# A nanobody against a DUF3088 domain-containing protein

Our target is a DUF3088 domain-containing protein from Bacteroidota.

Target sequence: MMEKLFLLKPDFQDVNRDAETKYFCPPCALIEGVLSFYPKLRNELAITYVDFVRPRPAIIELIGEENQGCPVLVLEDGSFLNETDAIIQHLTENYKIGQAH

Starting nanobody, numbered sequentially along the chain: QVQLVESGGGVVQTGDSLMLSCTVSGHTSSVAGTGWFRQTPRKQREFVAAIISKTGITIYGNSVKGRFTVSRDNAKNMVYLRMNSLKPEDTAVYFCAVVVRKGYNILDAKDYDYWGQGTQVTVSS

Here is the predicted structure of the unmutated complex.
């Protein structure tokens, strides 16, 4: 079973801030950078890009409504990591890529 | 029901090593994961390390990565925390905890269902 990584699509709007400004998710962008450095990960992870606006059904189905934040990595047993540093550490230790300096 | 007993705490000096044990008893087949957390008087419980029952995958908190190792002995229903290169900042009460459900946040103490009583580790400078 492939582990599942969820990231926000870039260029989203947030009506609670400014309906005309487009944003990106900095934690998601950091993980996207790791994927760019180690493209083999795109073949080893099931990566889904979700919209900013909730609900996020693909995440809810796996780990419930209360855990819709991104980035999130869902492991084979259904447990998950929702912090960027923990996700990167897990990738460095289990996917044979470089260590975070 | 699951019962947990920690052991192996004590007073050591900076740079020393120590191994904590967690004995897990009761309905152990339902355990999805085992974690170690630590607490100082002025802070919330901090995630230290965890091991996932199904896969044996280990996860470490940033402050302990490279120094601590979590491992298990399934035949004895024990989980261990080997702590190397101890620092005064590692001084805390250490708790083991288990999850008996699916879909949990590995890092979040609130997702862990059963807890031990804790064992004190004190690192002198």
């Amino acid at each position: 079973m492939m582990e599942k990584l969820f990231l926000l699509k870039p260029d989203f709007q947030d009506v609670n801030r400014d309906a005309e400004t487009k944003y990106f998710c900095p934690p998601c962008a950091l993980i996207e950078g790791v994927l760019s450095f180690y493209p083999k990960l795109r073949n080893e992870l099931a990566i889904t890009y979700v919209d900013f606006v909730r609900p996020r059904p693909a995440i809810i189905e796996l780990i419930g409504e209360e855990n819709q934040g991104c980035p999130v990595l869902v492991l084979e047993d259904g447990s998950f990591l929702n912090e960027t540093d923990a996700i990167i550490q897990h990738l460095t230790e289990n996917y044979k890529i470089g260590q975070a300096h | 029901q699951v019962q947990l007993v920690e052991s192996g705490g004590g007073v050591v000096q900076t740079g020393d090593s120590l191994m904590l044990s967690c004995t897990v008893s009761g309905h152990t087949s339902s355990v999805a994961g085992t974690g170690w957390f630590r607490q100082t008087p002025r802070k919330q419980r901090e995630f230290v390390a965890a091991i996932i029952s199904k896969t044996g995958i280990t996860i470490y908190g940033n402050s302990v990565k490279g120094r601590f190792t979590v491992s298990r002995d399934n035949a004895k229903n024990m989980v261990y925390l080997r702590m190397n290169s101890l620092k005064p900042e590692d001084t805390a009460v250490y708790f083991c905890a288990v999850v008996v459900r699916k879909g949990y946040n590995i890092l979040d103490a609130k997702d862990y269902d059963y807890w031990g009583q804790g064992t004190q580790v004190t690192v002198s400078s």

Every structure and outcome here is a prediction, and none rests on measurement.

## CDR2 and its neighboring loops

We begin with K54A+I57V, in the binder's CDR2. K54 forms a salt bridge with the target's E76 and leans on its D77, while I57 rests against the target's helical H90. In our computational screen, the pair is predicted to weaken binding. A54 holds no steady contact, V57 only grazes the target's L75 and H90, and the binder's K65 loses its salt bridge to the target's E93. Removing a charge partner and trimming a hydrophobic side chain could each cost something. The starting sequence remains our working design.

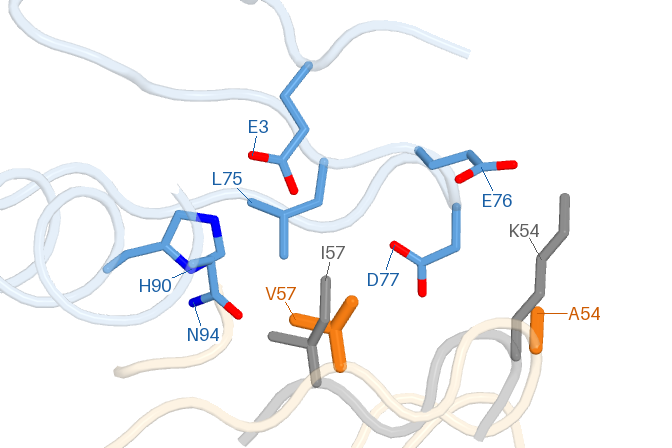
K54A+I57V near the target's L75, E76, D77 and H90, with old side chains gray, new ones orange and target residues blue. The close-ups each come from a single predicted structure, whose polar contacts are dashed; the discussion ignores those that don't recur across predictions.

Now take I57W+I106F. I57 touches the target's H90. I106, in CDR3, lies along the target's strand residues S79, F80 and L81, and hydrogen-bonds to F80 backbone to backbone. Should we make these replacements, recognition of the target is expected to deteriorate sharply. No reliable bound arrangement emerges, so we have no new contacts to inspect. Perhaps the rings cannot fit where the isoleucines sit.

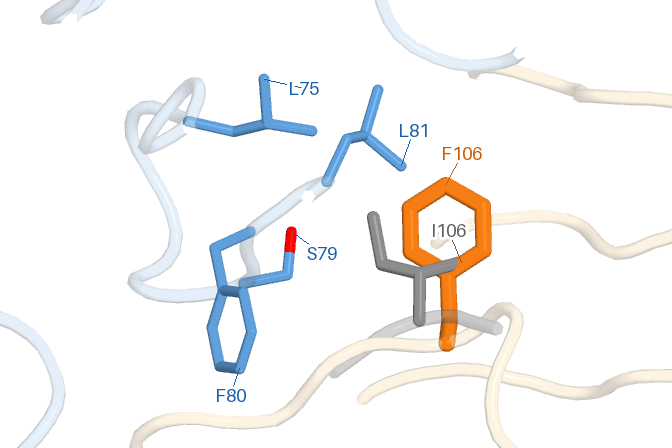
I106F beside the target's L75, S79, F80 and L81.

Next is A32N+D111N. A32, in CDR1, just brushes the target's D77, and D111, in CDR3, has no lasting contact. Note that this pair leaves predicted affinity about as it is, and we keep the working design. Both asparagines stay as peripheral as the residues they replace. The salt bridge from the binder's K65 to the target's E93 disappears here too, which suggests that it is dispensable.

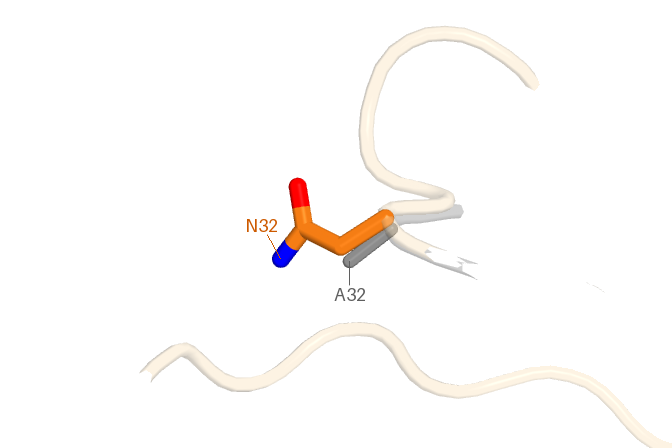
A32N, with no target residue close enough to be drawn.

## CDR3 along the target's strand

With Y104K+I106L we change both CDR3 residues that hydrogen-bond to the backbone of the target's F80. Y104 also lies against the target's S79, and I106 against S79 through L81. We build the variant from the working design, and it is predicted to be much the weaker binder. The model cannot place it with confidence. Backbone pairing may depend on the side chains that seat it, and here we lose a flat ring and move a branch point together.

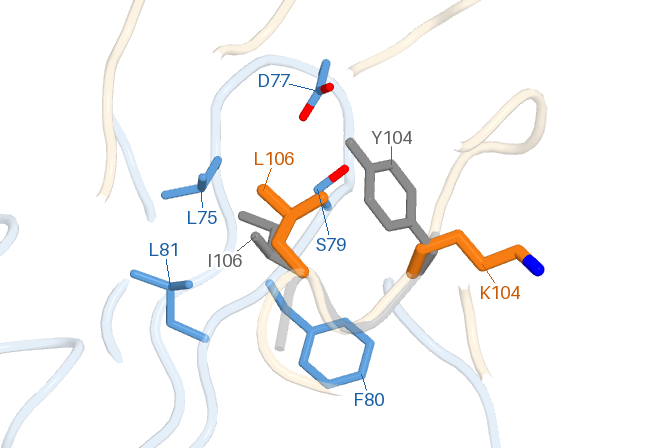
Y104K+I106L near the target's D77, S79, F80 and L81.

Consider A32N+I57T, where A32 skims the target's D77 and I57 meets its H90. Predicted binding deteriorates. N32 still only skims D77, and T57 hardly reaches the target's H90 and N94. The binder's I106 picks up the target's L75, while the K65 salt bridge goes. Since A32N and the loss of that bridge were tolerated earlier, suspicion falls on threonine, which is smaller and more polar than isoleucine.

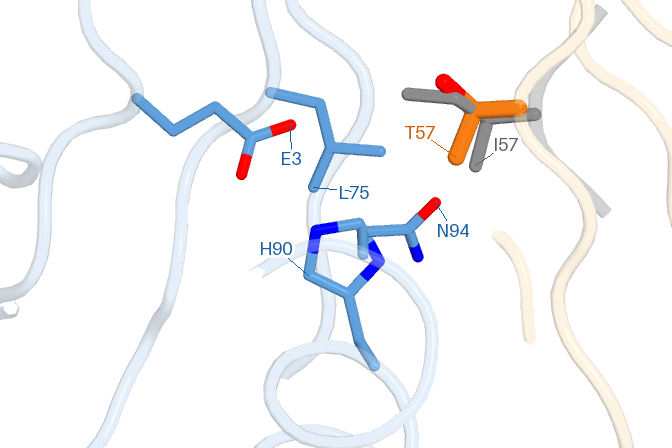
I57T among the target's E3, L75, H90 and N94.

We turn to Y104I+N105Q. Y104 sits on the target's S79 and pairs with its F80, while N105 rests on F80 and hydrogen-bonds to the target's loop residue N82. The screen predicts far weaker binding, with no trustworthy complex. Glutamine keeps the amide but carries it one carbon farther out, which might spoil the hydrogen bond. The missing ring at 104 could matter just as much.

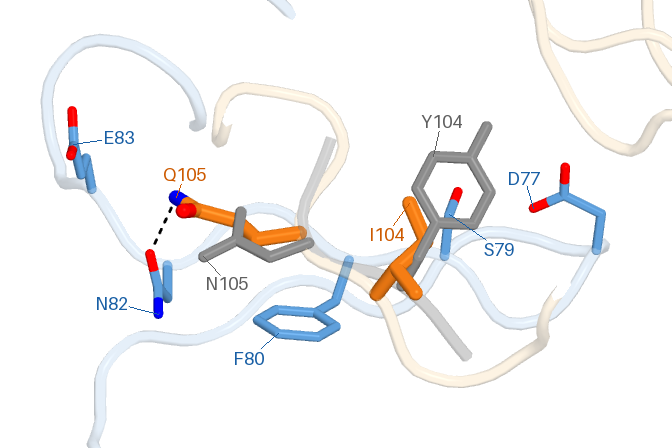
Y104I+N105Q near the target's S79, F80, N82 and E83.

K54N+N105Y changes polar contacts in separate loops: K54 with the target's E76 and D77, and N105 with its F80 and N82. If we make these replacements, we should expect recognition to fall steeply. The bound position becomes uncertain. Asparagine cannot supply lysine's charge, and tyrosine is a bulky substitute for a short amide, so either might be responsible.

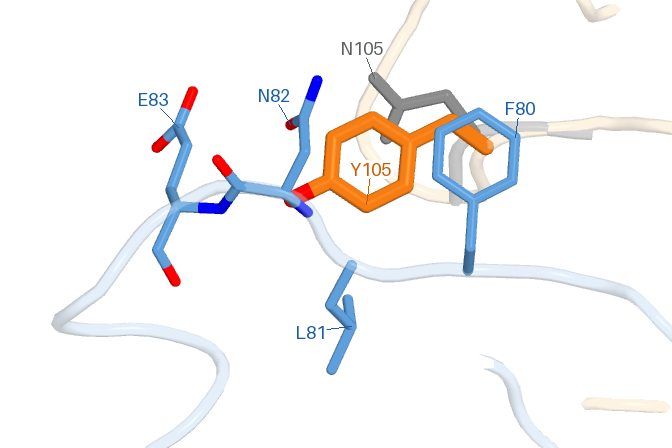
N105Y, overlaid on the earlier design's pose, beside the target's F80, L81, N82 and E83.

What about Y104W+I106L? Again, Y104 covers the target's S79, I106 spans its S79 to L81, and both pair with F80. The pair greatly weakens predicted affinity. Both backbone pairings survive, and W104 extends to the target's D77, but L106 no longer presses on F80. The binder's K54, T55 and L107 lose packing against the target's D77, E76 and L81 respectively, although its I59 gains the target's A86 and Q89. Leucine's different branching may shift how the loop sits, though we cannot separate it from the tryptophan.

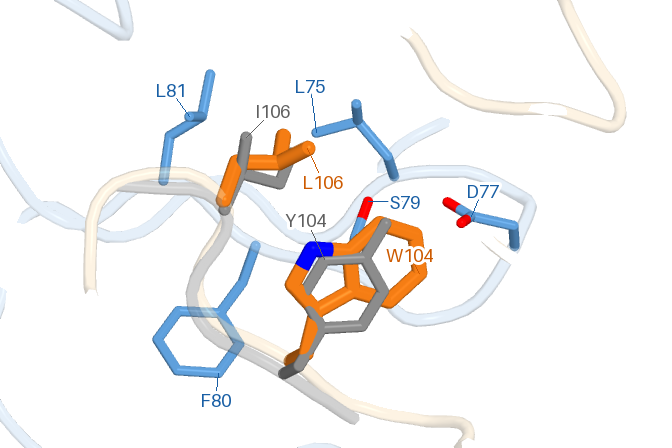
Y104W+I106L near the target's D77, S79, F80 and L81.

In G103W+I106Y, the binder's G103 starts in faint contact with the target's G78, S79 and F80, and I106 lies against S79 through L81. This variant is modelled as a far weaker binder than the working design, and its placement is unresolved. Large rings on a loop that runs so close to the target's strand may simply crowd it.

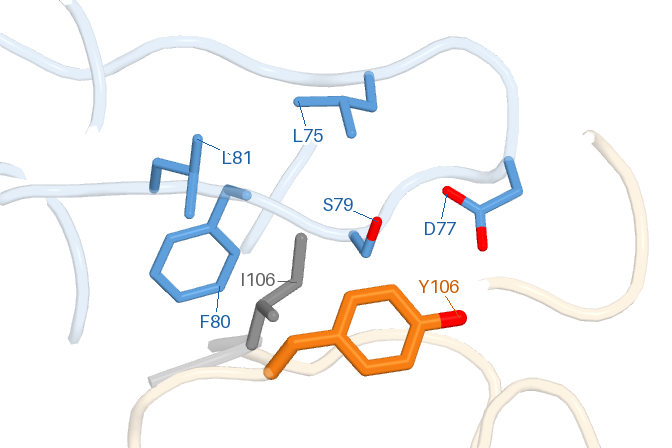
I106Y, overlaid on the earlier design's pose, near the target's L75, S79, F80 and L81.

Now Y104F+N105M removes the hydroxyl from Y104, which lies over the target's S79, and the amide from N105, which hydrogen-bonds to the target's N82. Computed binding deteriorates severely, and no dependable complex forms in the model. Methionine cannot reproduce the amide's hydrogen bonding, which is a plausible cause, but we cannot assume the phenylalanine is harmless.

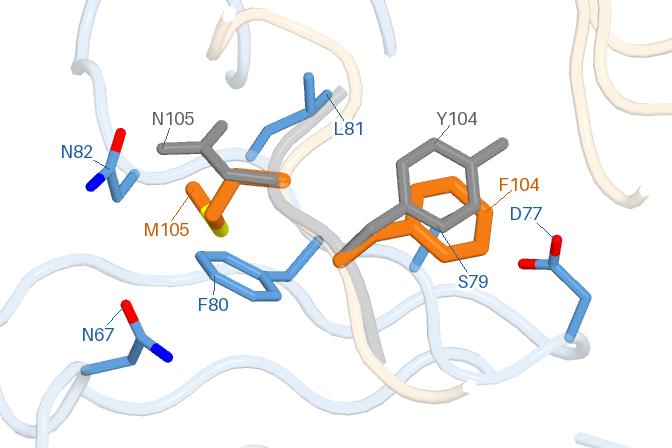
Y104F+N105M, overlaid on the earlier design's pose, near the target's D77, S79, F80 and N82.

## CDR2 and CDR3 across the strand and helices

I57V+Y104R alters the binder's contact with the target's H90 at 57, and with its S79 and F80 at 104. Our screen predicts a large loss of binding. V57 hardly touches H90. R104 keeps the backbone pairing but leaves S79, and forms no salt bridge with the target's nearby D77. The binder's I106 also comes away from the target's F80 and L81. New contacts from the binder's I52, I59 and Y60 to the target's L75, L81 and E93 do not compensate. The likely lesson is that backbone pairing needs side-chain packing around it.

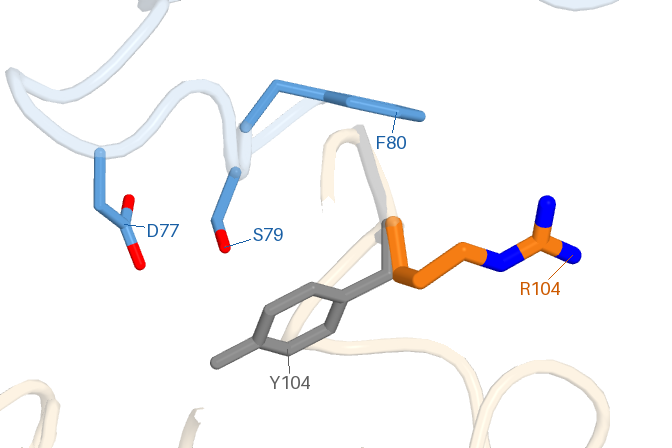
Y104R beside the target's D77, S79 and F80.

Next comes I52L+Y104W. I52, in CDR2, leans on the target's D77, and Y104 lies on its S79 while pairing with F80. Should we make both replacements, recognition is predicted to improve, and this becomes the working design. W104 covers D77 as well as S79 and keeps the pairing. L52 only brushes the target's L75, D77 and S79. The binder's I57 gains L75, while its T55 leaves the target's E76.

The broad indole may take over the packing against D77. The same tryptophan fared badly alongside I106L, so either that leucine was costly or I52L helps accommodate the ring, or both.

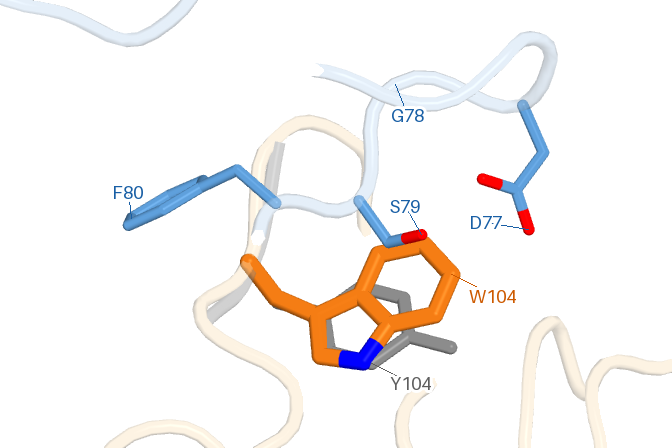
Y104W near the target's D77, G78, S79 and F80.

From there we try I59M+G103A. In the working design, I59 of CDR2 touches the target's L81, and G103 grazes its G78 and F80. This pair improves predicted affinity, and we carry both replacements forward. M59 keeps L81 and reaches the target's helix at A86, Q89 and H90. A103 meets the target's I63, on another helix, and the binder's W104 adds the target's G78. Meanwhile the binder's I106 gives up side-chain contact with the target's F80, and its L107 leaves the target's L81 and E83.

Flexible methionine seems to fill the space between strand and helix, while alanine offers a small nonpolar contact and may steady the loop. We cannot divide the credit.

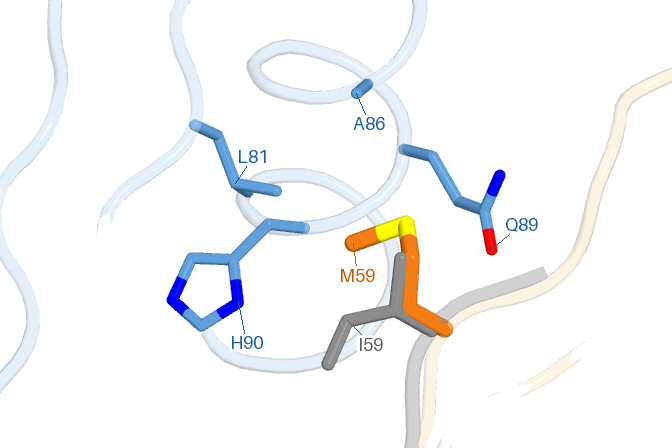
I59M among the target's L81, A86, Q89 and H90.

Take L52F+L107Y. L52 lightly touches the target's L75, D77 and S79, and L107, in CDR3, now rests on the target's A86. Built from the working design, this variant is predicted to be much the weaker binder. We get no credible bound pose. A light contact need not mean spare room, and either ring could be too bulky.

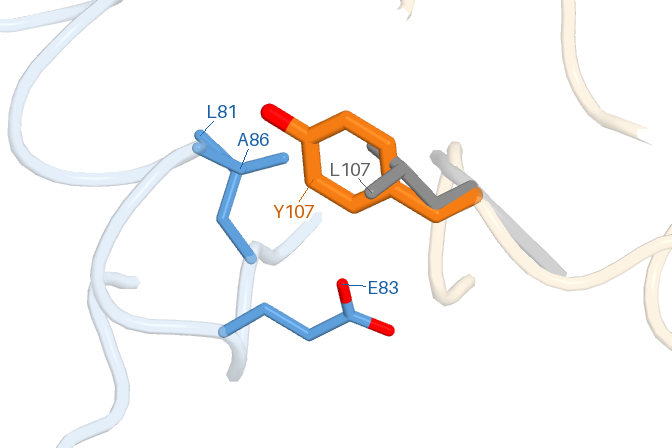
L107Y, overlaid on the earlier design's pose, near the target's L81, E83 and A86.

With A103I+I106T, we enlarge the residue touching the target's I63 and shrink the one lying on its S79 and L81 and paired with F80. Modelled binding deteriorates greatly. I103 keeps I63 and adds F80, but T106 retains only the backbone pairing. The binder's M59 also loses the target's A86, Q89 and H90. Threonine branches as isoleucine does, so the lost packing suggests that nonpolar bulk matters at 106 too. The larger residue at 103 may also displace the binder.

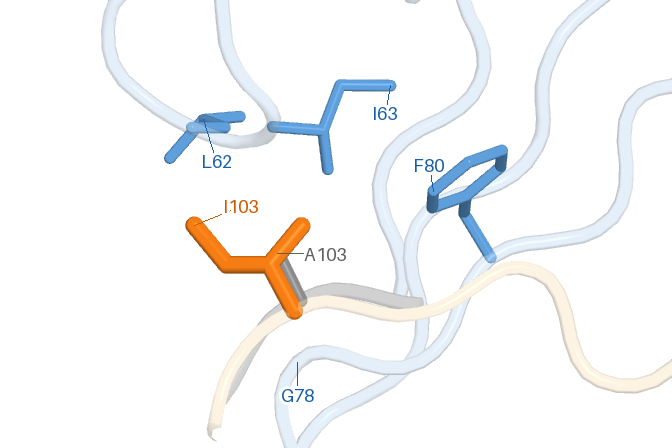
A103I near the target's L62, I63, G78 and F80.

Now A32L+I57L. A32 still brushes the target's D77, and I57 sits against its L75 and H90. In the screen, this pair is predicted to weaken binding. L32 gains nothing, L57 makes only glancing contact with the target's E3, L75, H90 and N94, and the binder's M59 loses the target's A86. Leucine matches isoleucine in size, so the looser fit probably reflects shape.

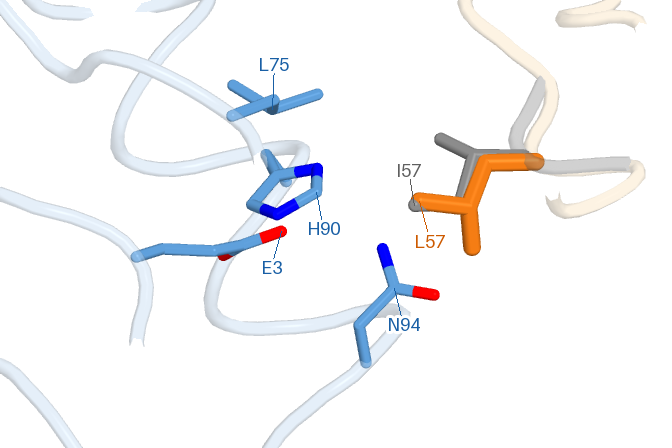
I57L among the target's E3, L75, H90 and N94.

K54H+N105D replaces the lysine at the target's E76 and D77 and the asparagine at its F80 and N82. With these replacements, we expect recognition to deteriorate sharply. The model settles on no convincing complex. Histidine is shorter than lysine and mostly uncharged, while aspartate loses the amide's hydrogen-bond donor and brings negative charge to an acidic surface. Either could explain the result.

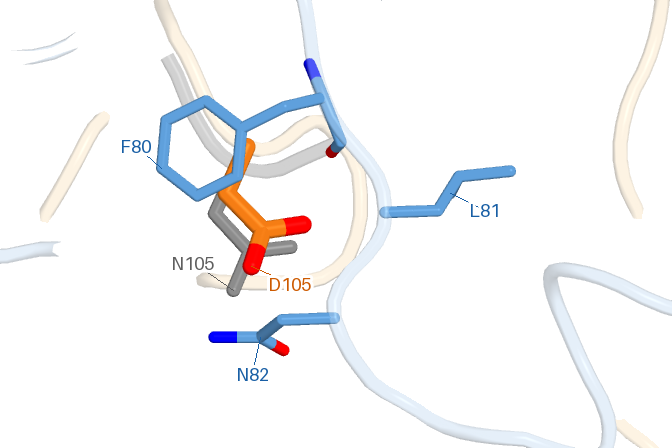
N105D, overlaid on the earlier design's pose, beside the target's F80, L81 and N82.

## The interface as a whole

The best design carries I52L+I59M+G103A+Y104W. It is predicted to bind far better than the start, with a confidently modelled interface.

Final sequence: QVQLVESGGGVVQTGDSLMLSCTVSGHTSSVAGTGWFRQTPRKQREFVAAILSKTGITMYGNSVKGRFTVSRDNAKNMVYLRMNSLKPEDTAVYFCAVVVRKAWNILDAKDYDYWGQGTQVTVSS

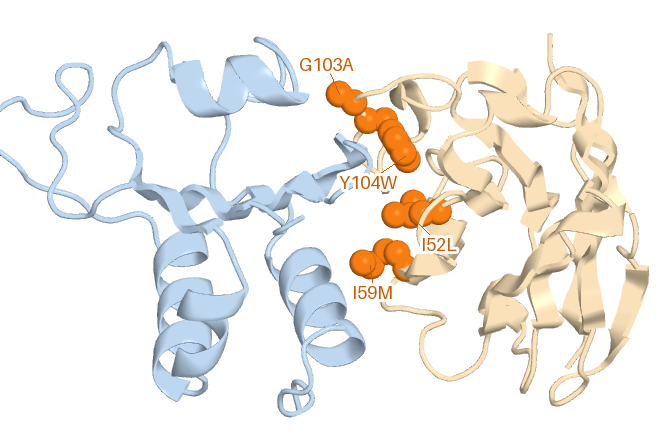
The final complex, with the target pale blue, the binder pale orange and side chains that differ from the start as orange spheres.

So what does this target want? The predictions favor a CDR3 that pairs with the backbone of the target's F80 through binder positions 104 and 106, supported by close side-chain packing. That means tryptophan at 104, with leucine at 52 and isoleucine at 106. Between them, the predictions favor asparagine at 105, facing the target's N82. Alanine at 103 meets the target's I63, and leucine at 107 meets its A86.

In CDR2, they favor lysine at 54 for the target's E76, isoleucine at 57 against its L75 and H90, and methionine at 59 spanning its L81 and the adjacent helix. The binder's framework residues Y60 and N62 hydrogen-bond to the target's Q89 and D85, though neither was varied. Binder positions 32 and 111 appear to contribute little.

The predictions argue against large rings at binder positions 52, 57, 103 and 105 to 107, against losing the charge at 54 or the asparagine at 105, and against even similar-looking substitutes for either interface isoleucine. Because every replacement came with a partner, these preferences remain inferences from pairs.